# Reading a minibinder interface, one side chain at a time

The starting design was an 80-residue helical minibinder, modelled against a plasmid stabilization protein from Pasteurellaceae. Every structure and every change in binding described here was predicted by computer, and none was checked by measurement.

Target sequence: MAKPWVVTDKARKNIAKILDDVVEYTSHTETGIRLYNELVEKFNLIGMLPKCGKLRADQMGTREVFARSYRIVYQEFDDHIKILTVIHSRQFYPPRVKR

Starting design: MERFKEEELDYEELKKADPQYGLKFYILARFLVRYAIVSGEEIRELIRAFLDISRYSKNKSREFRRIFQRMKRLLRENPQ

A model of the two together, with the target as the first chain:
Amino acid sequence: MAKPWVVTDKARKNIAKILDDVVEYTSHTETGIRLYNELVEKFNLIGMLPKCGKLRADQMGTREVFARSYRIVYQEFDDHIKILTVIHSRQFYPPRVKR
Amino acid sequence: MERFKEEELDYEELKKADPQYGLKFYILARFLVRYAIVSGEEIRELIRAFLDISRYSKNKSREFRRIFQRMKRLLRENPQ
């Protein structure tokens, strides 16, 4: 049985901002909904396989996985997964011209 | 009630009702409100329906999915 996941307030705000940016860039809410679904698929996978993520050296007990270029940082507890942060990967391209 | 502002969405209440479906509802509702796809009355109705499902429904997953399908349909039919 997969562990349920919850997001922290920080992760919720991270997710909302990421989706807002994607929708603004593409002008289509469907792109934001699709990305949200991909993030949740990863959250569910983490619930099924809590040790699937790479251990983080800078914060004991946390792991990370990726959905597209987004880093999902999480912590496993006995009865649930806590999604701590969702941020764009540090893999950088030439500076973005906005939008 | 003419309009509803994004800041009026009470994420803590939605999360308390259901941590996972509350997040999905919050995300979809933010888009509906940001792009003025629904009136203030309509979004308050959706919020009430969500909370009622969490409080009273014996088929929460099915009923939540139905609300989400409605919200997604509204977004698709009113592109920005």

The binder lay with its second helix across a mostly helical face of the target. At one end, its Pro19, Gln20 and Leu23 met the target strand running from Trp5 to Val7. Further along, its Ile27, Leu28, Phe31 and Tyr35 covered a largely nonpolar surface that included target Leu19, Val23, Thr29, Ile33 and Tyr36, while its Arg30 and Arg34 formed salt bridges with target Asp20. The first and fourth helices added contacts on either side.

Each mutant was compared with the working design, the best one found up to that point.

## 1. Phe31→Ala

Phe31→Ala ranked far lower than the starting design. The phenylalanine on the binder's second helix had rested against target Leu19, Val23 and Thr29, and with alanine there the complex could not be modelled with confidence. A methyl group probably left too much of that patch uncovered.

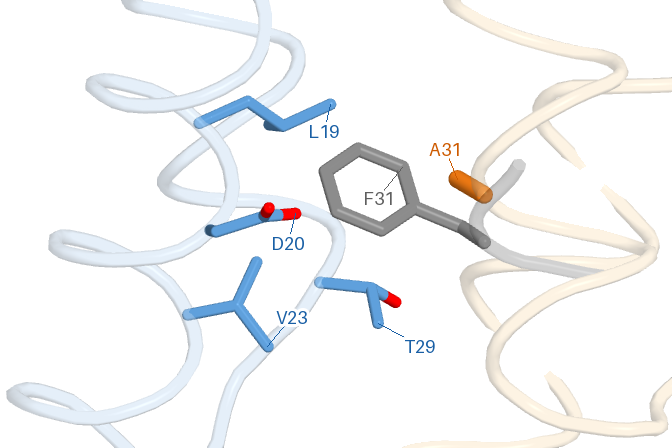
Phe31→Ala beside target Leu19, Asp20, Val23 and Thr29, with the old side chain gray, the new one orange and the target's residues blue. Each close-up shows one of several predicted models, with close polar atoms joined by dashes; the text goes by what most predictions agree on, which may be fewer bonds.

## 2. Leu75→His

Leu75→His was predicted to be severely damaging. Leucine, on the fourth helix, had leaned on target Thr29. Histidine kept that contact, added a hydrogen bond to it and reached target Ile33, although binder Pro19 lost touch with target Val6. The new contacts did not explain the drop, but burying a polar ring may have cost more than it returned.

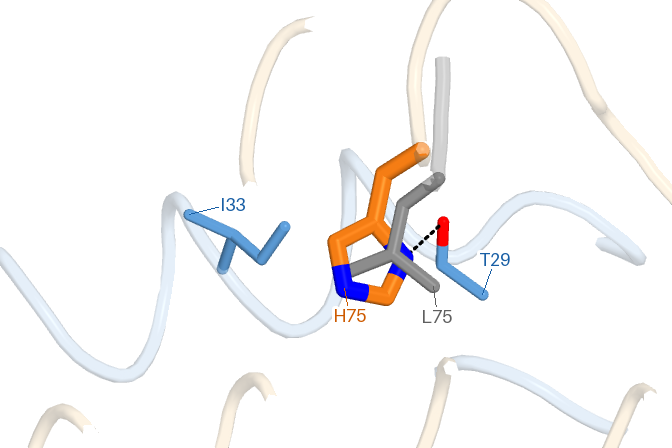
Leu75→His with target Thr29 and Ile33.

## 3. Tyr35→Pro

With Tyr35→Pro, the design became a much poorer predicted binder. The tyrosine had covered target Val23 and Thr29, whereas the mutant had no reliable placement. Proline lacks the backbone NH that a helix uses for hydrogen bonding, so it may have distorted the second helix as well as removing the aromatic ring.

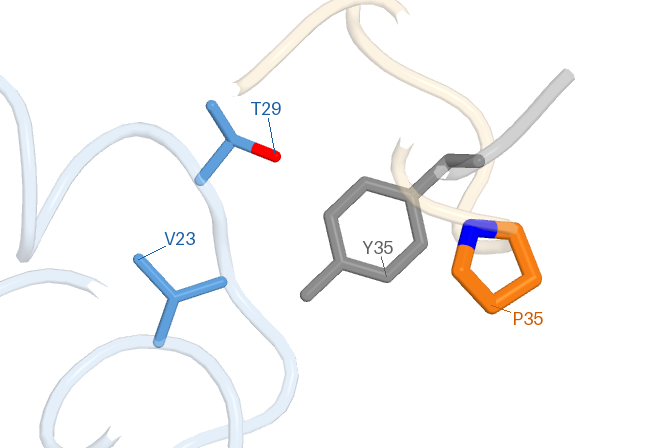
Tyr35→Pro near target Val23 and Thr29.

## 4. Leu23→Met

Leu23→Met was predicted to be tolerated, ranking about level with the working design. Leucine had touched target Trp5, Val7 and Tyr36, while methionine kept Tyr36 and turned toward Arg12 and Ile15. Binder Tyr11 gained a hydrogen bond to the backbone of target Val7, but binder Lys24 lost its backbone hydrogen bond with target Tyr36, and binder Ile27 left target Ala16. The gains and losses apparently balanced, and leucine stayed.

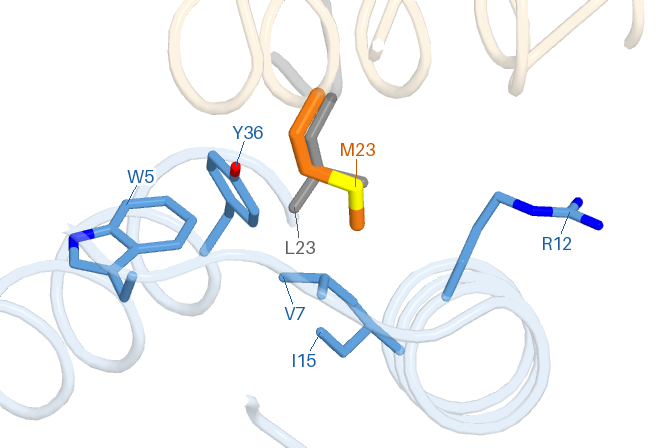
Leu23→Met among target Trp5, Val7, Arg12, Ile15 and Tyr36.

## 5. Ile27→Val

Ile27→Val was superior by the score and became the working design. Valine, one carbon smaller, kept the contacts with target Leu19 and Tyr36 and gave up the one with Ala16. A turn along the helix, binder Phe31 now also touched target Gly32. Trimming the side chain may have let the helix settle more comfortably while keeping this spot hydrophobic.

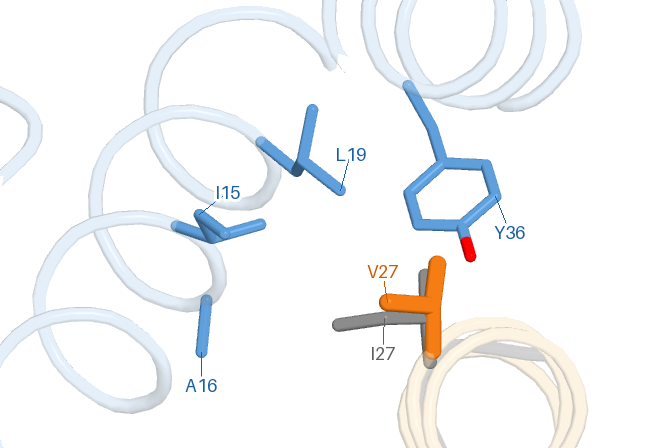
Ile27→Val with target Ile15, Ala16, Leu19 and Tyr36.

## 6. Tyr35→Gln

Tyr35→Gln ranked lower than the working design. Glutamine offered a hydrogen bond to target Thr29 in place of the ring's packing against Val23 and Thr29, and binder Phe31 picked up target Ile33. Since glutamine suits helices well, the loss suggested that the ring itself mattered here.

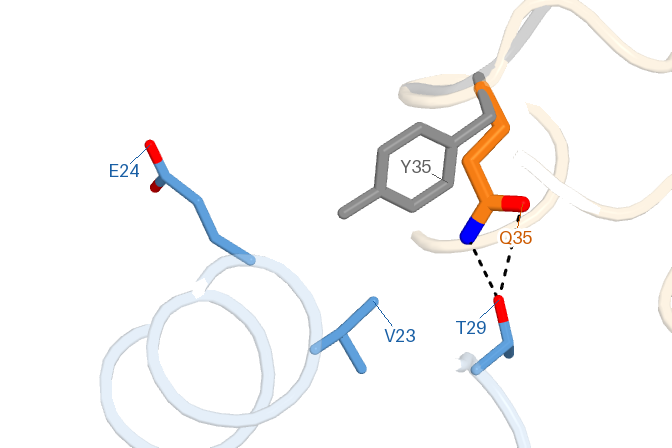
Tyr35→Gln beside target Val23, Glu24 and Thr29.

## 7. Leu23→Tyr

Leu23→Tyr was far inferior by the score. Leucine had fitted among target Trp5, Val7 and Tyr36, but no trustworthy binding mode emerged for tyrosine. A site that accepted flexible methionine was probably too tight for a rigid ring tipped with a hydroxyl.

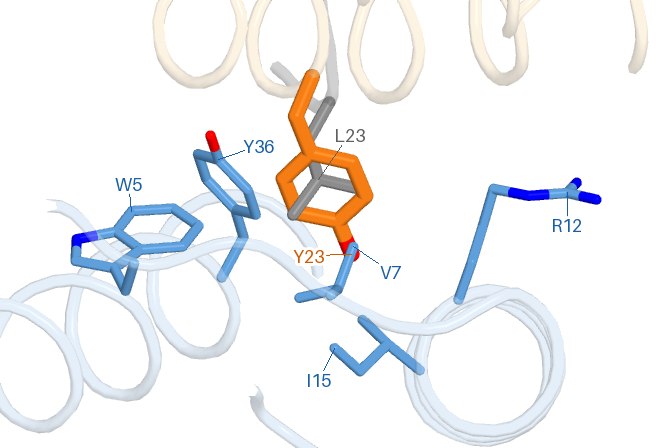
Leu23→Tyr among target Trp5, Val7, Arg12, Ile15 and Tyr36.

## 8. Arg30→Met

The prediction for Arg30→Met was strongly damaging. In the working design, this second-helix arginine lay against target Ala16 and formed a salt bridge with Asp20. With methionine, the binder's position on the target became uncertain. Methionine can mimic arginine's nonpolar stalk but not its charged tip, so the missing charge was the likely cause.

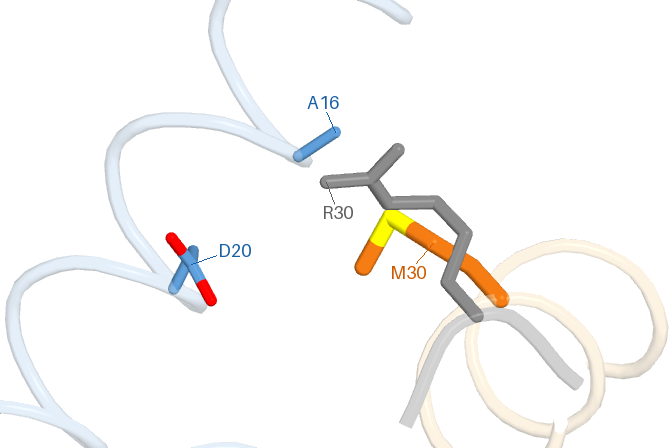
Arg30→Met near target Ala16 and Asp20.

## 9. Gln20→Tyr

Gln20→Tyr gave a poorer predicted binder. Glutamine, near the start of the second helix, had rested on target Trp5. Tyrosine kept that contact and extended to target Val40, so the contacts alone offered no explanation for the decline.

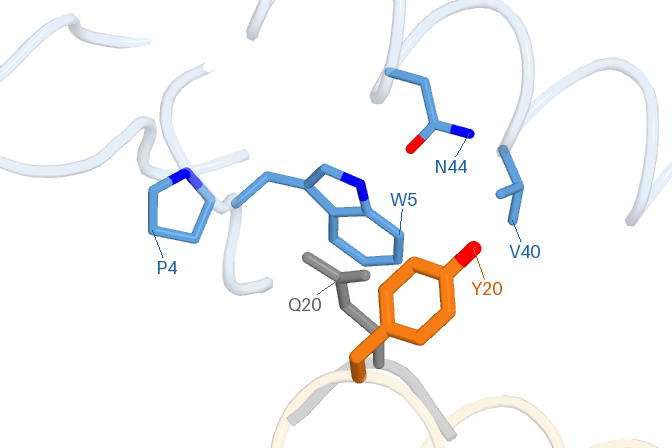
Gln20→Tyr with target Pro4, Trp5, Val40 and Asn44.

## 10. Arg34→Pro

Arg34→Pro ranked far below the working design. Arginine had both lain against target Asp20 and paired with its charge. Proline made no consistent contact with the target, though binder Phe31 gained Ile33. The substitution removed a salt bridge and probably strained the helix, and this mutant could not separate the two effects.

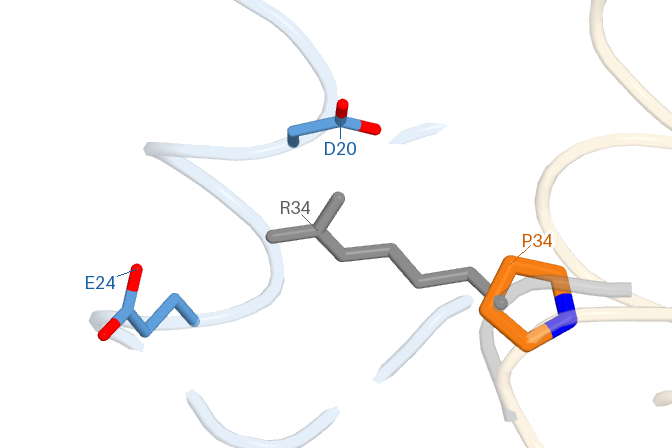
Arg34→Pro beside target Asp20 and Glu24.

## 11. Tyr26→Trp

Tyr26→Trp was predicted to be advantageous and was carried forward alongside Val27. Tyrosine had packed against target Arg12 and hydrogen-bonded to it. Tryptophan gave up the bond but spanned both Arg12 and Ala16, and binder Leu23 also came to touch Arg12. Packing was lost between binder Phe31 and target Gly32, and between binder Arg34 and target Asp20. The broader ring plausibly won by covering more of the target helix, since indole is a good partner for arginine.

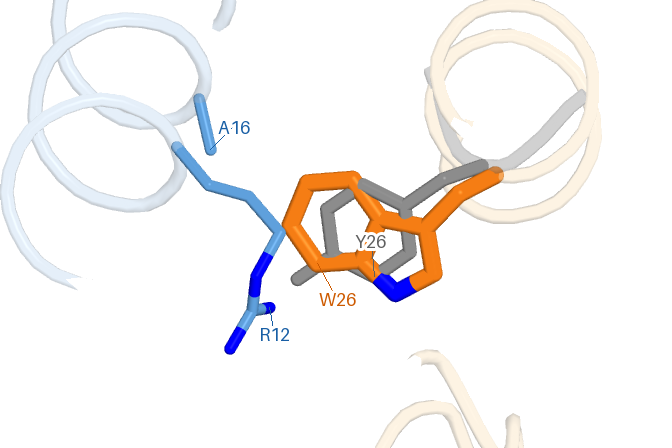
Tyr26→Trp with target Arg12 and Ala16.

## 12. Phe31→Asp

Phe31→Asp was a far poorer predicted binder than the working design. The ring had covered target Leu19, Val23 and Thr29, and the aspartate mutant could not be placed reliably. As with alanine, nonpolar bulk was gone. A negative charge on this greasy patch, not far from target Asp20, was probably an added burden.

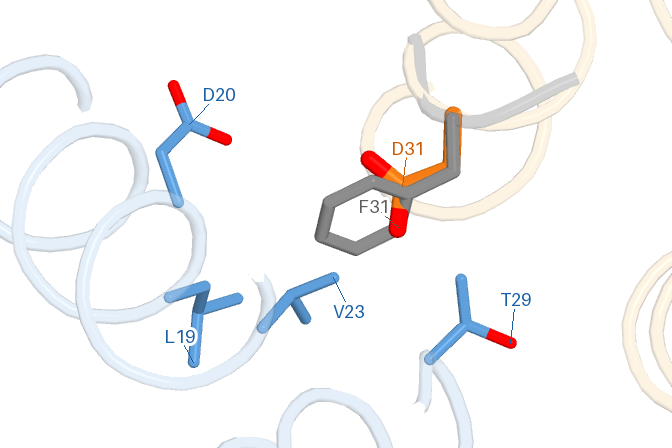
Phe31→Asp laid onto the earlier design's pose, with target Leu19, Asp20, Val23 and Thr29.

## 13. Leu23→Arg

By the score, Leu23→Arg was greatly inferior. Leucine now touched target Trp5, Val7, Arg12 and Tyr36, and arginine left the model without a dependable complex. It would have put a long, positively charged side chain into mostly nonpolar surroundings, next to the target's own Arg12. Together with methionine and tyrosine, it pointed to a site suited to medium-sized, uncharged, nonaromatic residues.

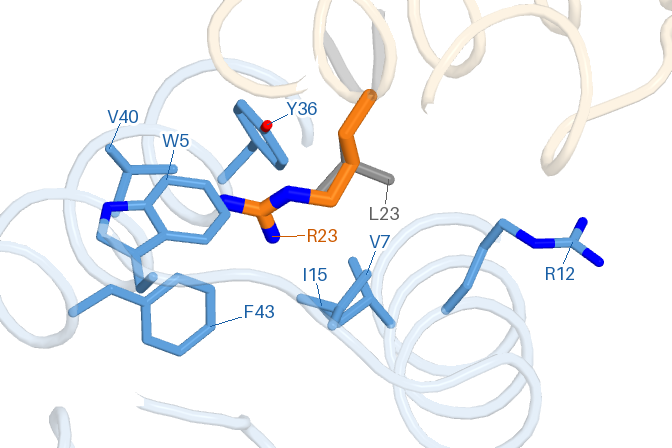
Leu23→Arg laid onto the earlier design's pose, with target Trp5, Val7, Arg12, Ile15, Tyr36, Val40 and Phe43.

## 14. Gln20→Tyr

Gln20→Tyr, this time in the design carrying Trp26, ranked lower again. Here glutamine both touched target Trp5 and hydrogen-bonded to its backbone. Tyrosine exchanged that bond for contact with Val40, while binder Arg34 regained its packing on target Asp20. The lost bond may have contributed, but it could not explain the earlier result, where glutamine had shown no such bond.

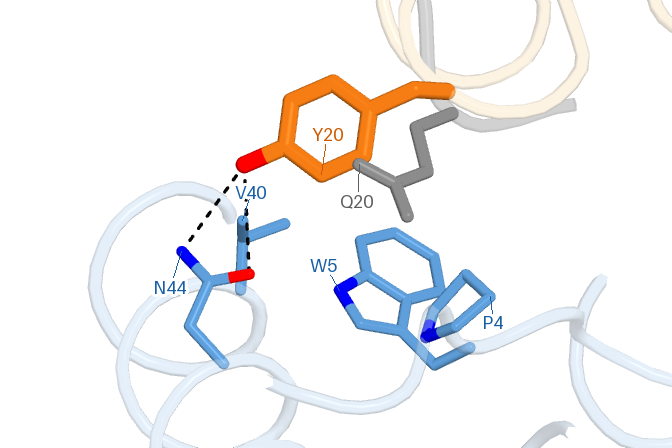
Gln20→Tyr in the Trp26 design, with target Pro4, Trp5, Val40 and Asn44.

## 15. Leu75→Asn

Leu75→Asn was predicted to be damaging. Where leucine had simply rested on target Thr29, asparagine added side-chain and backbone hydrogen bonds with it and reached Ile33. Binder Phe31 also gained target Gly32 and Ile33. As with histidine, a richer set of contacts came with a worse result. Leucine may have been better at excluding water or at stabilizing the fourth helix.

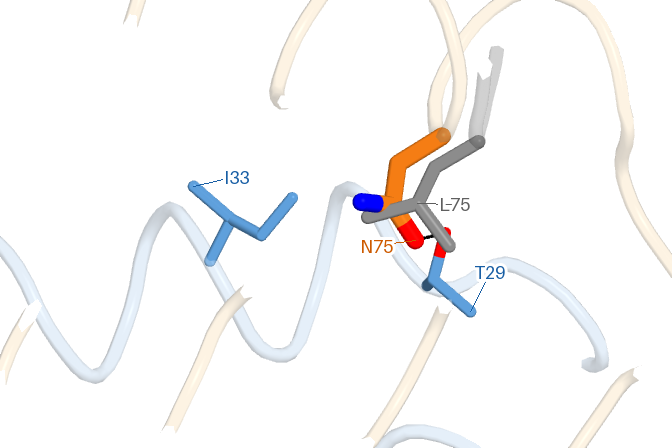
Leu75→Asn with target Thr29 and Ile33.

## 16. Leu28→Lys

A much lower ranking followed Leu28→Lys. The second-helix leucine had sat against target Ile33, which lysine only grazed, and binder Lys72 lost its own contact with Ile33. A charged side chain was probably a poor cover for this hydrophobic residue, and it may also have pushed the like-charged Lys72 away.

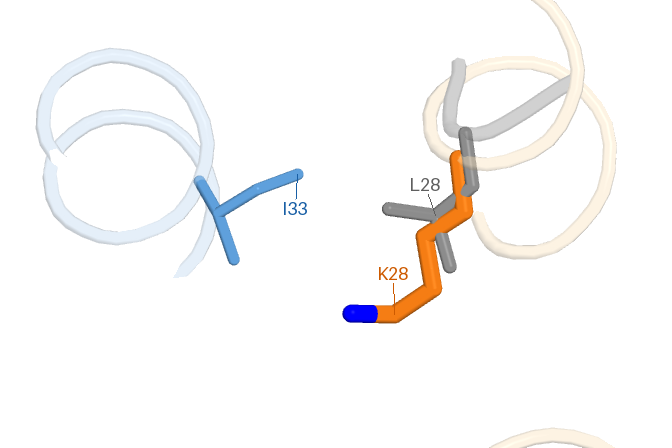
Leu28→Lys beside target Ile33.

## 17. Tyr11→Trp

Tyr11→Trp made a better predicted binder and joined Val27 and Trp26 in the working design. From the first helix, both the old and new rings packed on target Arg12. Elsewhere, binder Phe31 gained target Gly32 and Ile33, and binder Arg34 again lay against target Asp20. Those shifts had also appeared in lower-ranking mutants, so the larger aromatic face against Arg12 seemed the likelier source of the gain.

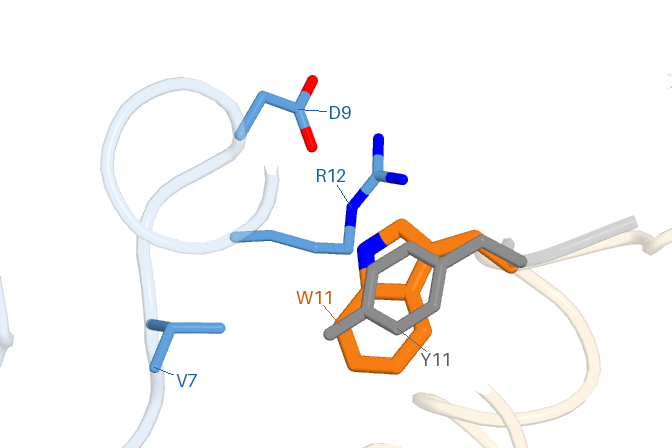
Tyr11→Trp near target Val7, Asp9 and Arg12.

## 18. Arg34→Leu

Arg34→Leu was inferior by the score. Leucine hardly reached target Asp20 and could not replace arginine's salt bridge. Binder Tyr35 lost a hydrogen bond to Asp20 as well, and binder Phe31 withdrew from target Gly32 and Ile33. Leucine is comfortable in a helix, so this result, unlike the proline one, pointed fairly directly to the value of arginine's charge and reach.

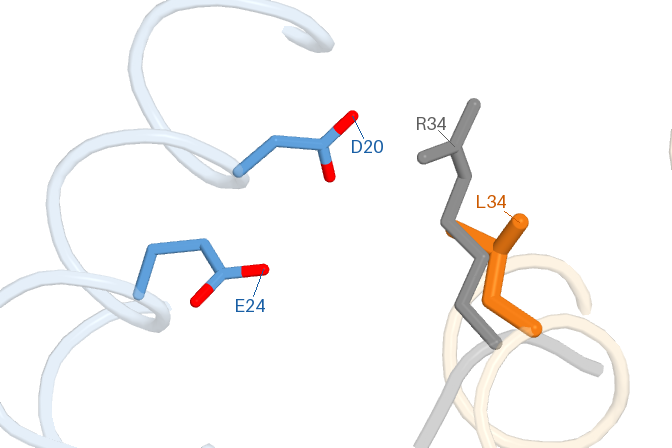
Arg34→Leu beside target Asp20 and Glu24.

## The resulting design

The best design overall carried Tyr11→Trp/Tyr26→Trp/Ile27→Val. It ranked far higher than the starting design, and its interface was predicted with confidence.

Final design: MERFKEEELDWEELKKADPQYGLKFWVLARFLVRYAIVSGEEIRELIRAFLDISRYSKNKSREFRRIFQRMKRLLRENPQ

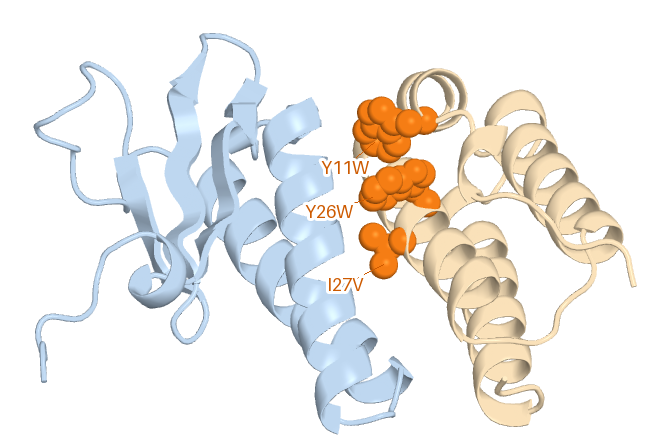
The final complex, with the target pale blue, the binder pale orange and the side chains that differ from the start as orange spheres.

## What this target wants from a binder

The predictions favored a helix with a well-fitted hydrophobic face. Binder position 31 needed a large nonpolar side chain, with phenylalanine covering target Leu19, Val23, Thr29, Gly32 and Ile33 in the final model. Position 23 suited leucine or methionine, position 27 did better with valine than isoleucine, and position 28 favored leucine against target Ile33. At position 35, tyrosine covered target Val23 and Thr29 and, in the final model, hydrogen-bonded to Asp20 and Glu24.

Two charged target residues called for different partners. Arg12 was best served by tryptophans at binder positions 11 and 26, and Asp20 by arginines at positions 30 and 34. Toward the edges, the models preferred the binder's original Gln20 and Leu75.

The predictions argued against proline in the second helix, charge at binder positions 23, 28 or 31, alanine at 31, tyrosine at 20 or 23, and loss of either arginine. They also argued against trading nonpolar packing for a hydrogen bond to target Thr29: every substitution that introduced one ranked lower.